Client: This site sets exposed tryptophans, prolines and a leucine among lysines, arginines and acids. A binder has to cover the greasy surface without leaving the charges unpaired. The target is a phytoene/squalene synthase family protein from Xanthomonadaceae, possibly one domain of it, and the binder is a 112-residue nanobody.

Target sequence: MKAAMNAPAAEDPPHQHPAQGQPAPGQPVQGQPVQEQALQDFAGKWRARWPEWSVAEVFVPRAQRGVAVAWAALQQELTDAAWGGTDALPGEAKLGWWMEELQGWRQGRRRHPLGLALQRQDAPWAALAASLPGLRDSRERPGDRGEAFDGLLPLAQACAAIDVSLFDPVPGQLPETAVPAIQSSLLEARLVLQGDAAVPLSVVARAMARPGEGAAVEWSRELLAQWPERFGATVPRRLWTALAHTRLQRGDAARPLSPWTALLAAWRGARN

Starting nanobody: EVQLVESGGGLVQAGGSLRLSCVASGISDLTFQLAWYRQPPGNERDWVATIRGSVTSYADSVKGRFTVSRDNAKNTLYLQMNSLEPEDTATYYCWDLIFDIWGQGTLVTVSS

Backbone model:
Amino acid sequence: MKAAMNAPAAEDPPHQHPAQGQPAPGQPVQGQPVQEQALQDFAGKWRARWPEWSVAEVFVPRAQRGVAVAWAALQQELTDAAWGGTDALPGEAKLGWWMEELQGWRQGRRRHPLGLALQRQDAPWAALAASLPGLRDSRERPGDRGEAFDGLLPLAQACAAIDVSLFDPVPGQLPETAVPAIQSSLLEARLVLQGDAAVPLSVVARAMARPGEGAAVEWSRELLAQWPERFGATVPRRLWTALAHTRLQRGDAARPLSPWTALLAAWRGARN
Amino acid sequence: EVQLVESGGGLVQAGGSLRLSCVASGISDLTFQLAWYRQPPGNERDWVATIRGSVTSYADSVKGRFTVSRDNAKNTLYLQMNSLEPEDTATYYCWDLIFDIWGQGTLVTVSS
């Protein structure tokens, strides 16, 4: 959240060409370089947060890489809004804004730079918008494992449908594990963002009742035990799910993987 | 390029008032979610207020004393701070929640 304290240098000479090089009359010059740079900034924010993606990305077809990063960055914006920060209200406002933005994409309107890469894609953005109230409400600690998974079901369903729309050029069957794989990786991400606050009350209660490793470790073990065999329907999703699984197995989900470990995990995801 | 520039900070006596401004440039009329945060000396940033469209929200510690508003024609966000207390001393930052861009901050010092 604190990453962007220093704004980039403001003045881009979009109109200052040599005397002969004036832009064509009537062409908008302002705004296009700003929007393209802002898109790259969001992609950069994703890559800075997850340096192991630069390793995993080699398994994504070259034509899909830009959309894959933009889609991942959007998901990060949504989950950071829901689970990040100490105050809920700013994140709730951001999720409300995204609901309006995603509805606007369906109507041909776009305000956010991520829309440069995503809006024109034929994907169920309205279903994603409809899932955001549940994501907002999921900030509250779940009571048990069932509630933790169920609270994220609409989001996971929307993500699975969007994944296929973006990355599956041939209509196919969605594996029965596709939605559970997304739920599992979302819960891993939640543990990274909220720490102990992400752990269901039932797990906390069991950990308090006996000396041991702590509630977060026990919850990690339960997530791993529920982790589906298939990591997703599409290559980008399988790569991310494999990385998340490997981070959780390592026992320090908040720390990115080493390049070697990331390569092995990504290779596993690509073949999965 | 997108920039946020805060101004209006300064030294004020307890009980006094200040009005902070945040001017956005490089954003046409796209940003409707601006927020004020503050960082007291030696502490982390605390959320102060948010505006989305016409809807405003405030941290409990400032409700009733601070008012956020904006002028879309000038791309400017305002924070009117009344009944200032020494605990309000901080560097105040404007933040675009959507583009994840911060201004450089403006210092407010409230003397007792």

Consultant: Every structure and every outcome we discuss is computed, not measured in a laboratory. Numbering simply runs along each chain as shown.

The starting design is the first baseline. In its modelled complex, the binder's CDR1 places L30 on the target's R111 and Q33 on A93 and W97, with Q33's side chain also hydrogen-bonding to the backbone of A93 and K94. Framework W47 covers D87, L89 and P90. In CDR2, S57 touches L89, while R52 lies on A93, G96 and W97 and forms a salt bridge with E100. In CDR3, L97 sits on P90, I98 on W97 and H112, and F99 on P113. I98's backbone also hydrogen-bonds to H112, and D100 pairs with K45.

Client: How does the double mutant L30Y plus S57G compare with the baseline?

Consultant: It probably matches it, so the baseline stays. Y30 still rests on the target's R111, as L30 does, while G57 loses most of S57's contact with L89. The modelled pose shifts, and I98 and F99 pick up contacts with K94 and H112. Those gains may offset the loss, though the pair can't show what either substitution does alone.

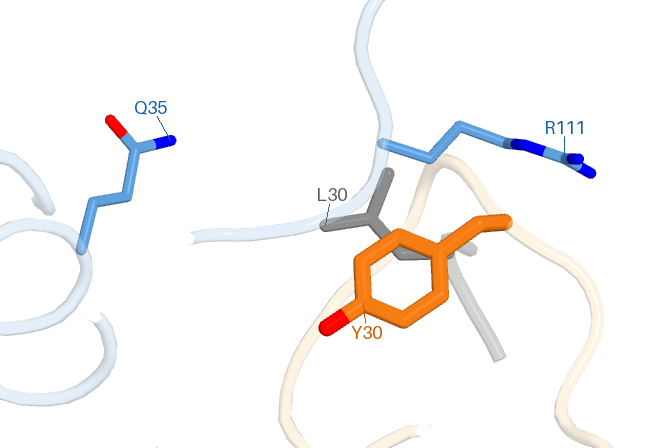
Close-up of L30Y, with the old side chain in gray, the new one in orange and the target's Q35 and R111 in blue. Each close-up shows one of several predicted models, with close polar atoms joined by dashes; the discussion ignores those that don't recur across predictions.

Client: Does I98F make this a weaker binder of the target?

Consultant: Yes, much weaker by prediction, and the baseline is unchanged. I98 sits in CDR3 against W97 and H112, and its backbone bonds to H112. With F98, the model finds no placement it can trust. Phenylalanine is also hydrophobic, so the likelier problem is its larger, flat ring.

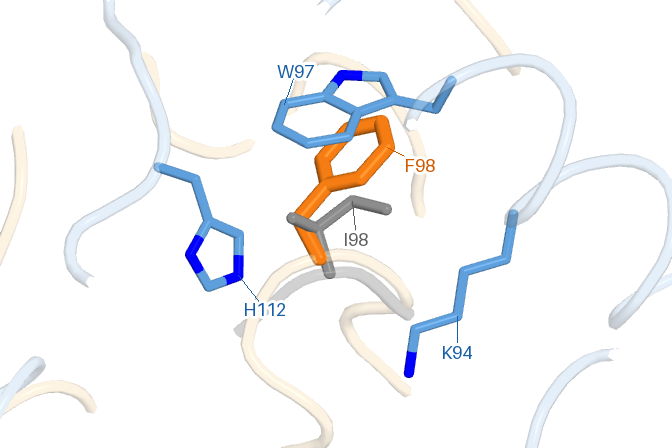
Close-up of I98F beside the target's K94, W97 and H112.

Client: What happens to binding if we go with S57T and D100E together?

Consultant: It is predicted to get far weaker, so neither is kept. The baseline has S57 on L89 and D100 paired with K45, and the mutant has no dependable pose in which to look for either contact. Glutamate keeps the negative charge but is longer, which may not suit this spot. The pair alone can't say which substitution is to blame.

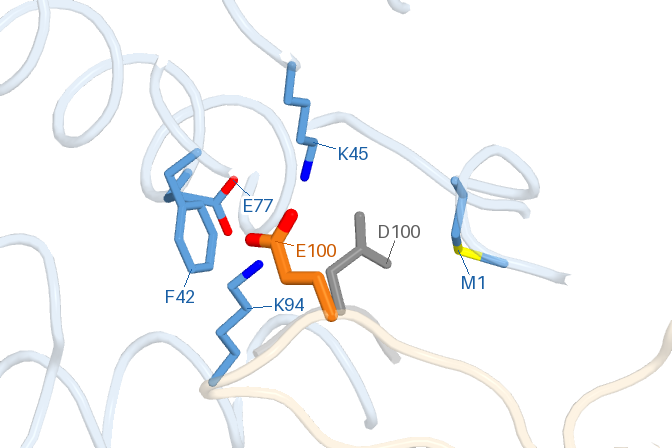
Close-up of D100E, laid onto the earlier design's pose, near the target's M1, F42, K45, E77 and K94.

Client: I'm worried L97N might wreck binding. Should I be?

Consultant: Yes, to a degree: binding is predicted to worsen, though not collapse, and L97 stays. L97 covers the target's P90. N97 gives that up for a hydrogen bond from its backbone to K94. The pose also moves, costing R52 its salt bridge with E100 and I98 its contact with H112, while I98 gains K94. A polar side chain is probably a poor substitute for leucine against a proline.

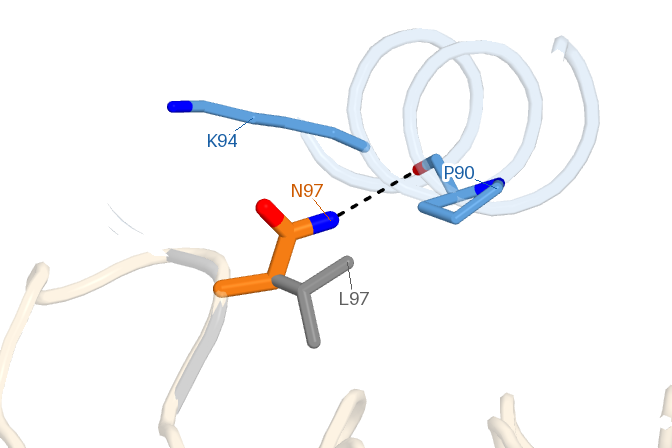
Close-up of L97N near the target's P90 and K94, with the old binder laid onto the new pose.

Client: How does Q33W compare with the baseline?

Consultant: It probably falls far short, and the baseline keeps Q33. In CDR1, Q33 touches A93 and W97, and its side chain hydrogen-bonds to the backbone of A93 and K94. The model can't place W33 with any confidence. Tryptophan is much bulkier and can't replace both of those hydrogen bonds, so either size or lost polarity could be the cause.

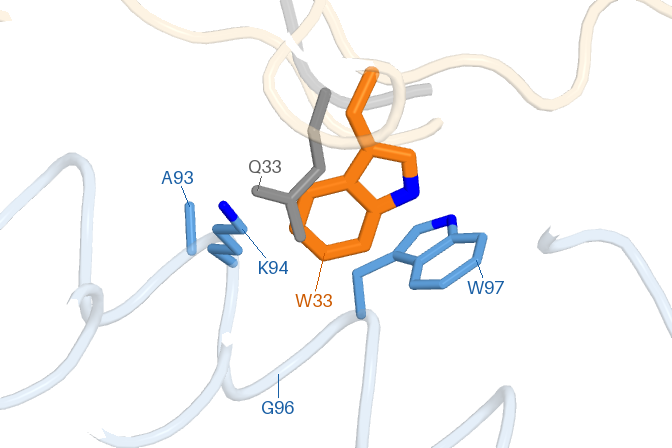
Close-up of Q33W near the target's A93, K94, G96 and W97.

Client: Does S57Q make this a weaker binder?

Consultant: No, predicted binding is about unchanged, so the baseline stands. Q57 keeps the CDR2 contact with the target's L89, despite a shift in the pose. The longer polar side chain seems to be tolerated here without adding anything.

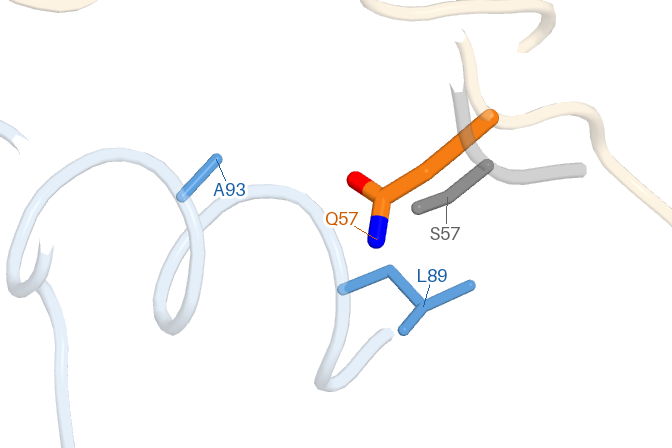
Close-up of S57Q near the target's L89 and A93.

Client: What happens if we go with D100E by itself?

Consultant: Predicted binding gets far weaker, and D100 stays. The baseline's D100 pairs with K45, but E100 on the binder leaves the model without a credible pose. So this substitution is enough to cause a large loss without S57T. The charge is the same, which points to glutamate's extra length as the likely difficulty.

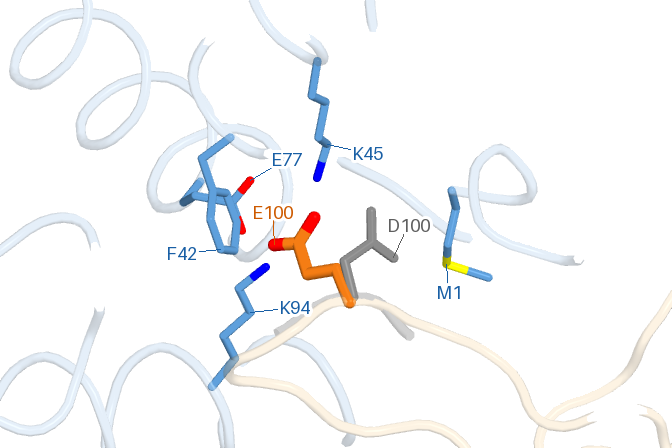
Close-up of D100E alone, laid onto the earlier design's pose, with the target's M1, F42, K45, E77 and K94.

Client: I'm worried S57N might wreck binding. Should I be?

Consultant: No, it seems to leave predicted binding alone, and the baseline is retained. N57 still meets the target's L89, as S57 does, in a slightly different pose. The contact is kept but not extended, which fits a neutral result.

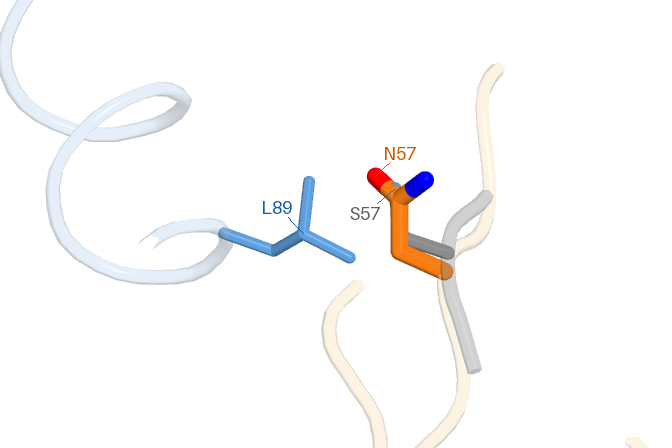
Close-up of S57N beside the target's L89.

Client: How does I98P compare with the baseline?

Consultant: It probably outperforms it, so I98P becomes part of the new baseline. P98 keeps the contact with W97 and the backbone hydrogen bond to H112, but its side chain no longer packs against H112. The pose shifts, and F99 now reaches W97 too. Proline's ring restricts the backbone, which may help hold this part of CDR3 in a suitable shape.

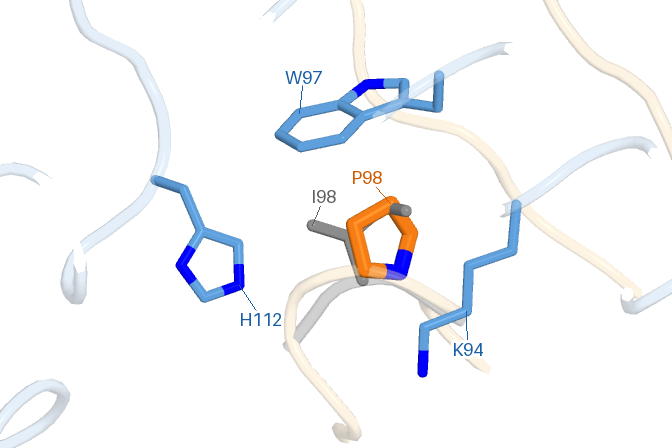
Close-up of I98P near the target's K94, W97 and H112.

Client: With P98 in place, does F32W plus L97N make a weaker binder?

Consultant: Yes, far weaker by prediction, so both are dropped. In this baseline F32, in CDR1, has no steady contact with the target, while L97 covers P90 and K94. The mutant gives no reliable pose. Losing leucine's hydrophobic surface probably contributes, as L97N was unfavorable earlier, but F32W's share is unknown.

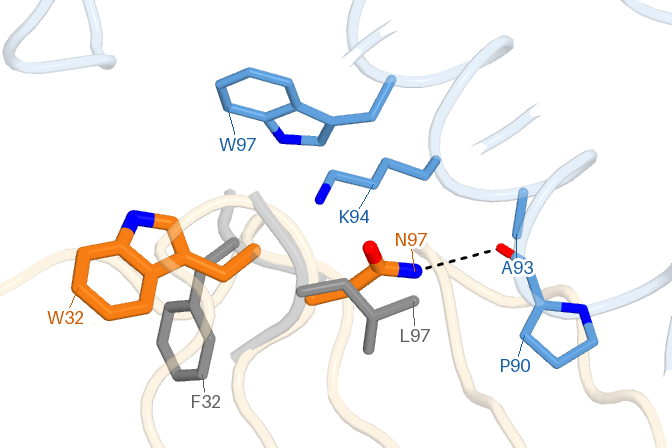
Close-up of F32W and L97N near the target's P90, A93, K94 and W97.

Client: What happens if we go with R52F and L97I?

Consultant: Predicted binding gets far weaker, and the baseline stays as it is. R52 lies on G96 and W97 and pairs with E100, while L97 covers P90 and K94. No trustworthy pose emerges for F52 and I97. Phenylalanine has no charge to offer E100, a plausible reason for the loss, but L97I changes at the same time.

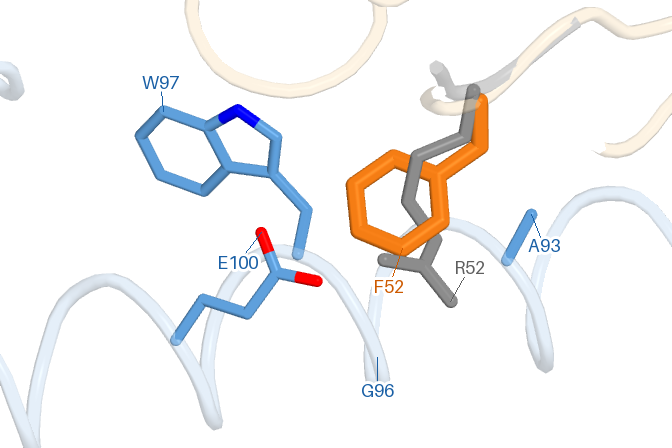
Close-up of R52F, laid onto the earlier design's pose, near the target's A93, G96, W97 and E100.

Client: I'm worried R52K with L97M might wreck binding. Should I be?

Consultant: Yes, binding is predicted to worsen, though less drastically than a collapse, and neither is carried forward. K52 keeps the salt bridge with E100 but loses R52's contacts with G96 and W97. M97 keeps P90 but loses K94, and F99 comes away from W97. Positive charge alone may not replace arginine's broader surface, but the two effects can't be separated.

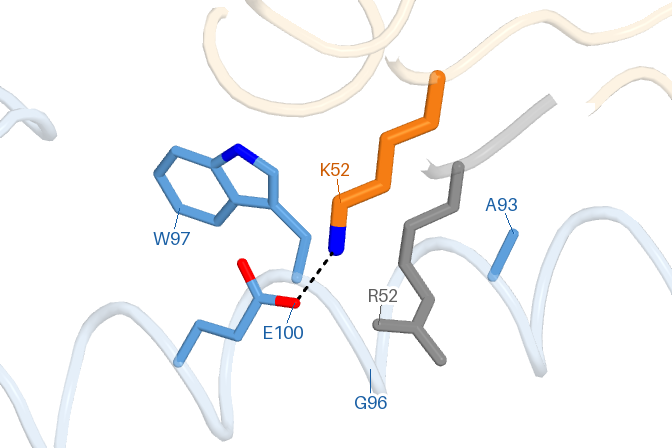
Close-up of R52K near the target's A93, G96, W97 and E100.

Client: How does S28D compare with the baseline?

Consultant: It probably matches it, so S28 remains. Neither S28 nor D28, in CDR1, has a steady contact with the target. The pose shifts and Q33's side chain gains a hydrogen bond to K94's backbone, yet the prediction doesn't improve. The contacts don't explain why that gain counts for so little.

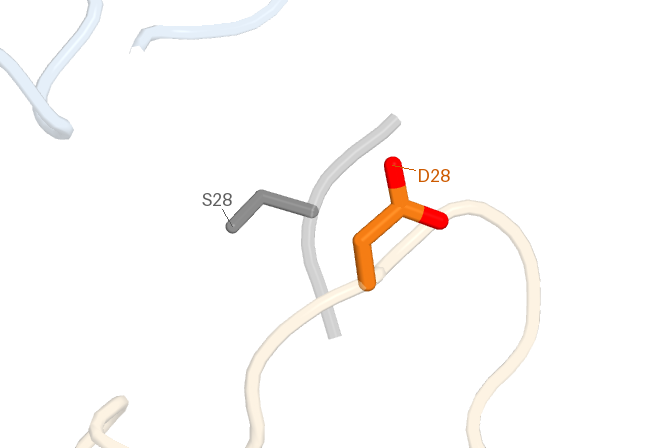
Close-up of S28D, with the old binder laid onto the new pose and no target residue near enough to be drawn.

Client: Does P98L make this a weaker binder?

Consultant: Yes, much weaker by prediction, so P98 stays. P98 touches W97 and hydrogen-bonds through its backbone to H112, whereas the model has no firm placement for L98. Leucine is hydrophobic too, so greasiness alone doesn't seem sufficient. Losing proline's rigidity may matter.

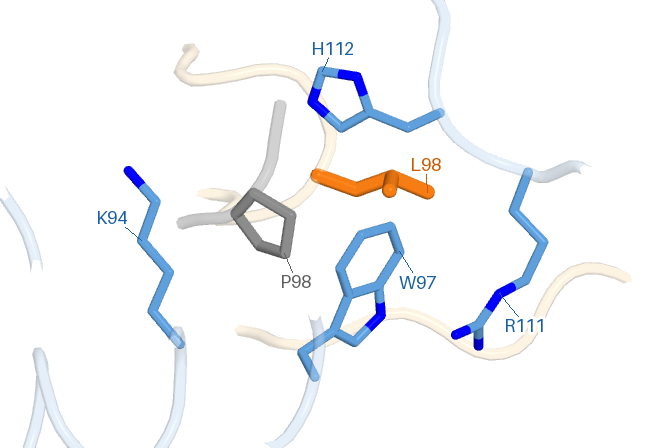
Close-up of P98L, laid onto the earlier design's pose, near the target's K94, W97, R111 and H112.

Client: What happens if we go with Q33A and Y58V?

Consultant: Binding is predicted to improve greatly, and both join the baseline. A33 still touches A93 but gives up Q33's contact with W97. The pose shifts and F32 now covers W97 instead. The smaller alanine may make room for that. Y58, in CDR2, has no steady target contact before or after becoming V58, and its share of the gain is unresolved.

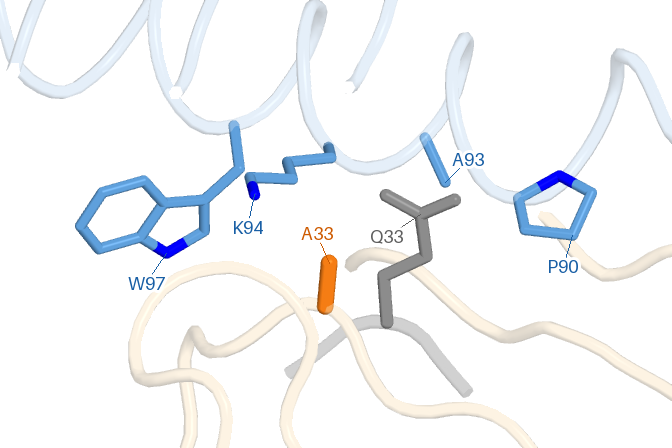
Close-up of Q33A near the target's P90, A93, K94 and W97.

Client: So which design stands at the end?

Consultant: The best is the one carrying I98P, Q33A and Y58V, predicted to be far better than the start.

Final nanobody: EVQLVESGGGLVQAGGSLRLSCVASGISDLTFALAWYRQPPGNERDWVATIRGSVTSVADSVKGRFTVSRDNAKNTLYLQMNSLEPEDTATYYCWDLPFDIWGQGTLVTVSS

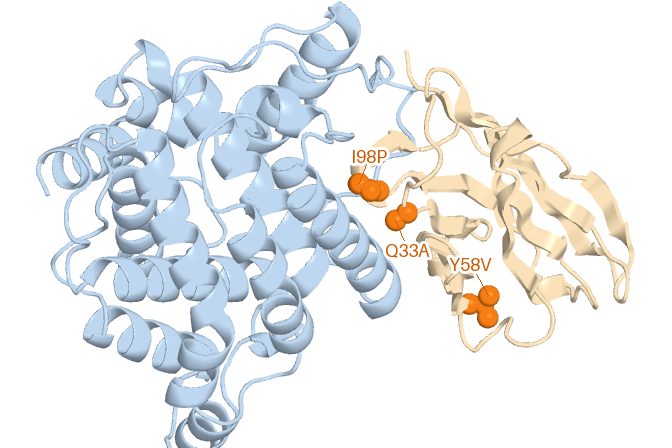
The whole final complex, with the target in pale blue, the binder in pale orange and the side chains that differ from the start as orange spheres.

Client: What does this target want from a binder?

Consultant: The predictions favor a hydrophobic core framed by well-matched charges. W47 covers the target's D87, L89 and P90, while F32, P98 and F99 gather around W97. L97 belongs on P90 and K94: asparagine there is unfavorable on its own, and isoleucine and methionine appear only in losing pairs.

At 98, proline is favored over isoleucine, and phenylalanine and leucine are best avoided. At 33, tryptophan is strongly disfavored, while small alanine appears in the best design, though its credit is shared with Y58V.

For the charges, keep D100 for K45, since glutamate fares far worse. Keep R52 for E100 and the surface around W97; its replacements lose, but always alongside a change at L97. T31 also hydrogen-bonds to R111 in the final model.

Position 57 looks permissive: glutamine and asparagine are neutral, as is glycine paired with L30Y, while threonine is never tested apart from D100E. Effort is better spent on CDR3 and the surface around W97. Whether any of these designs really binds remains unknown.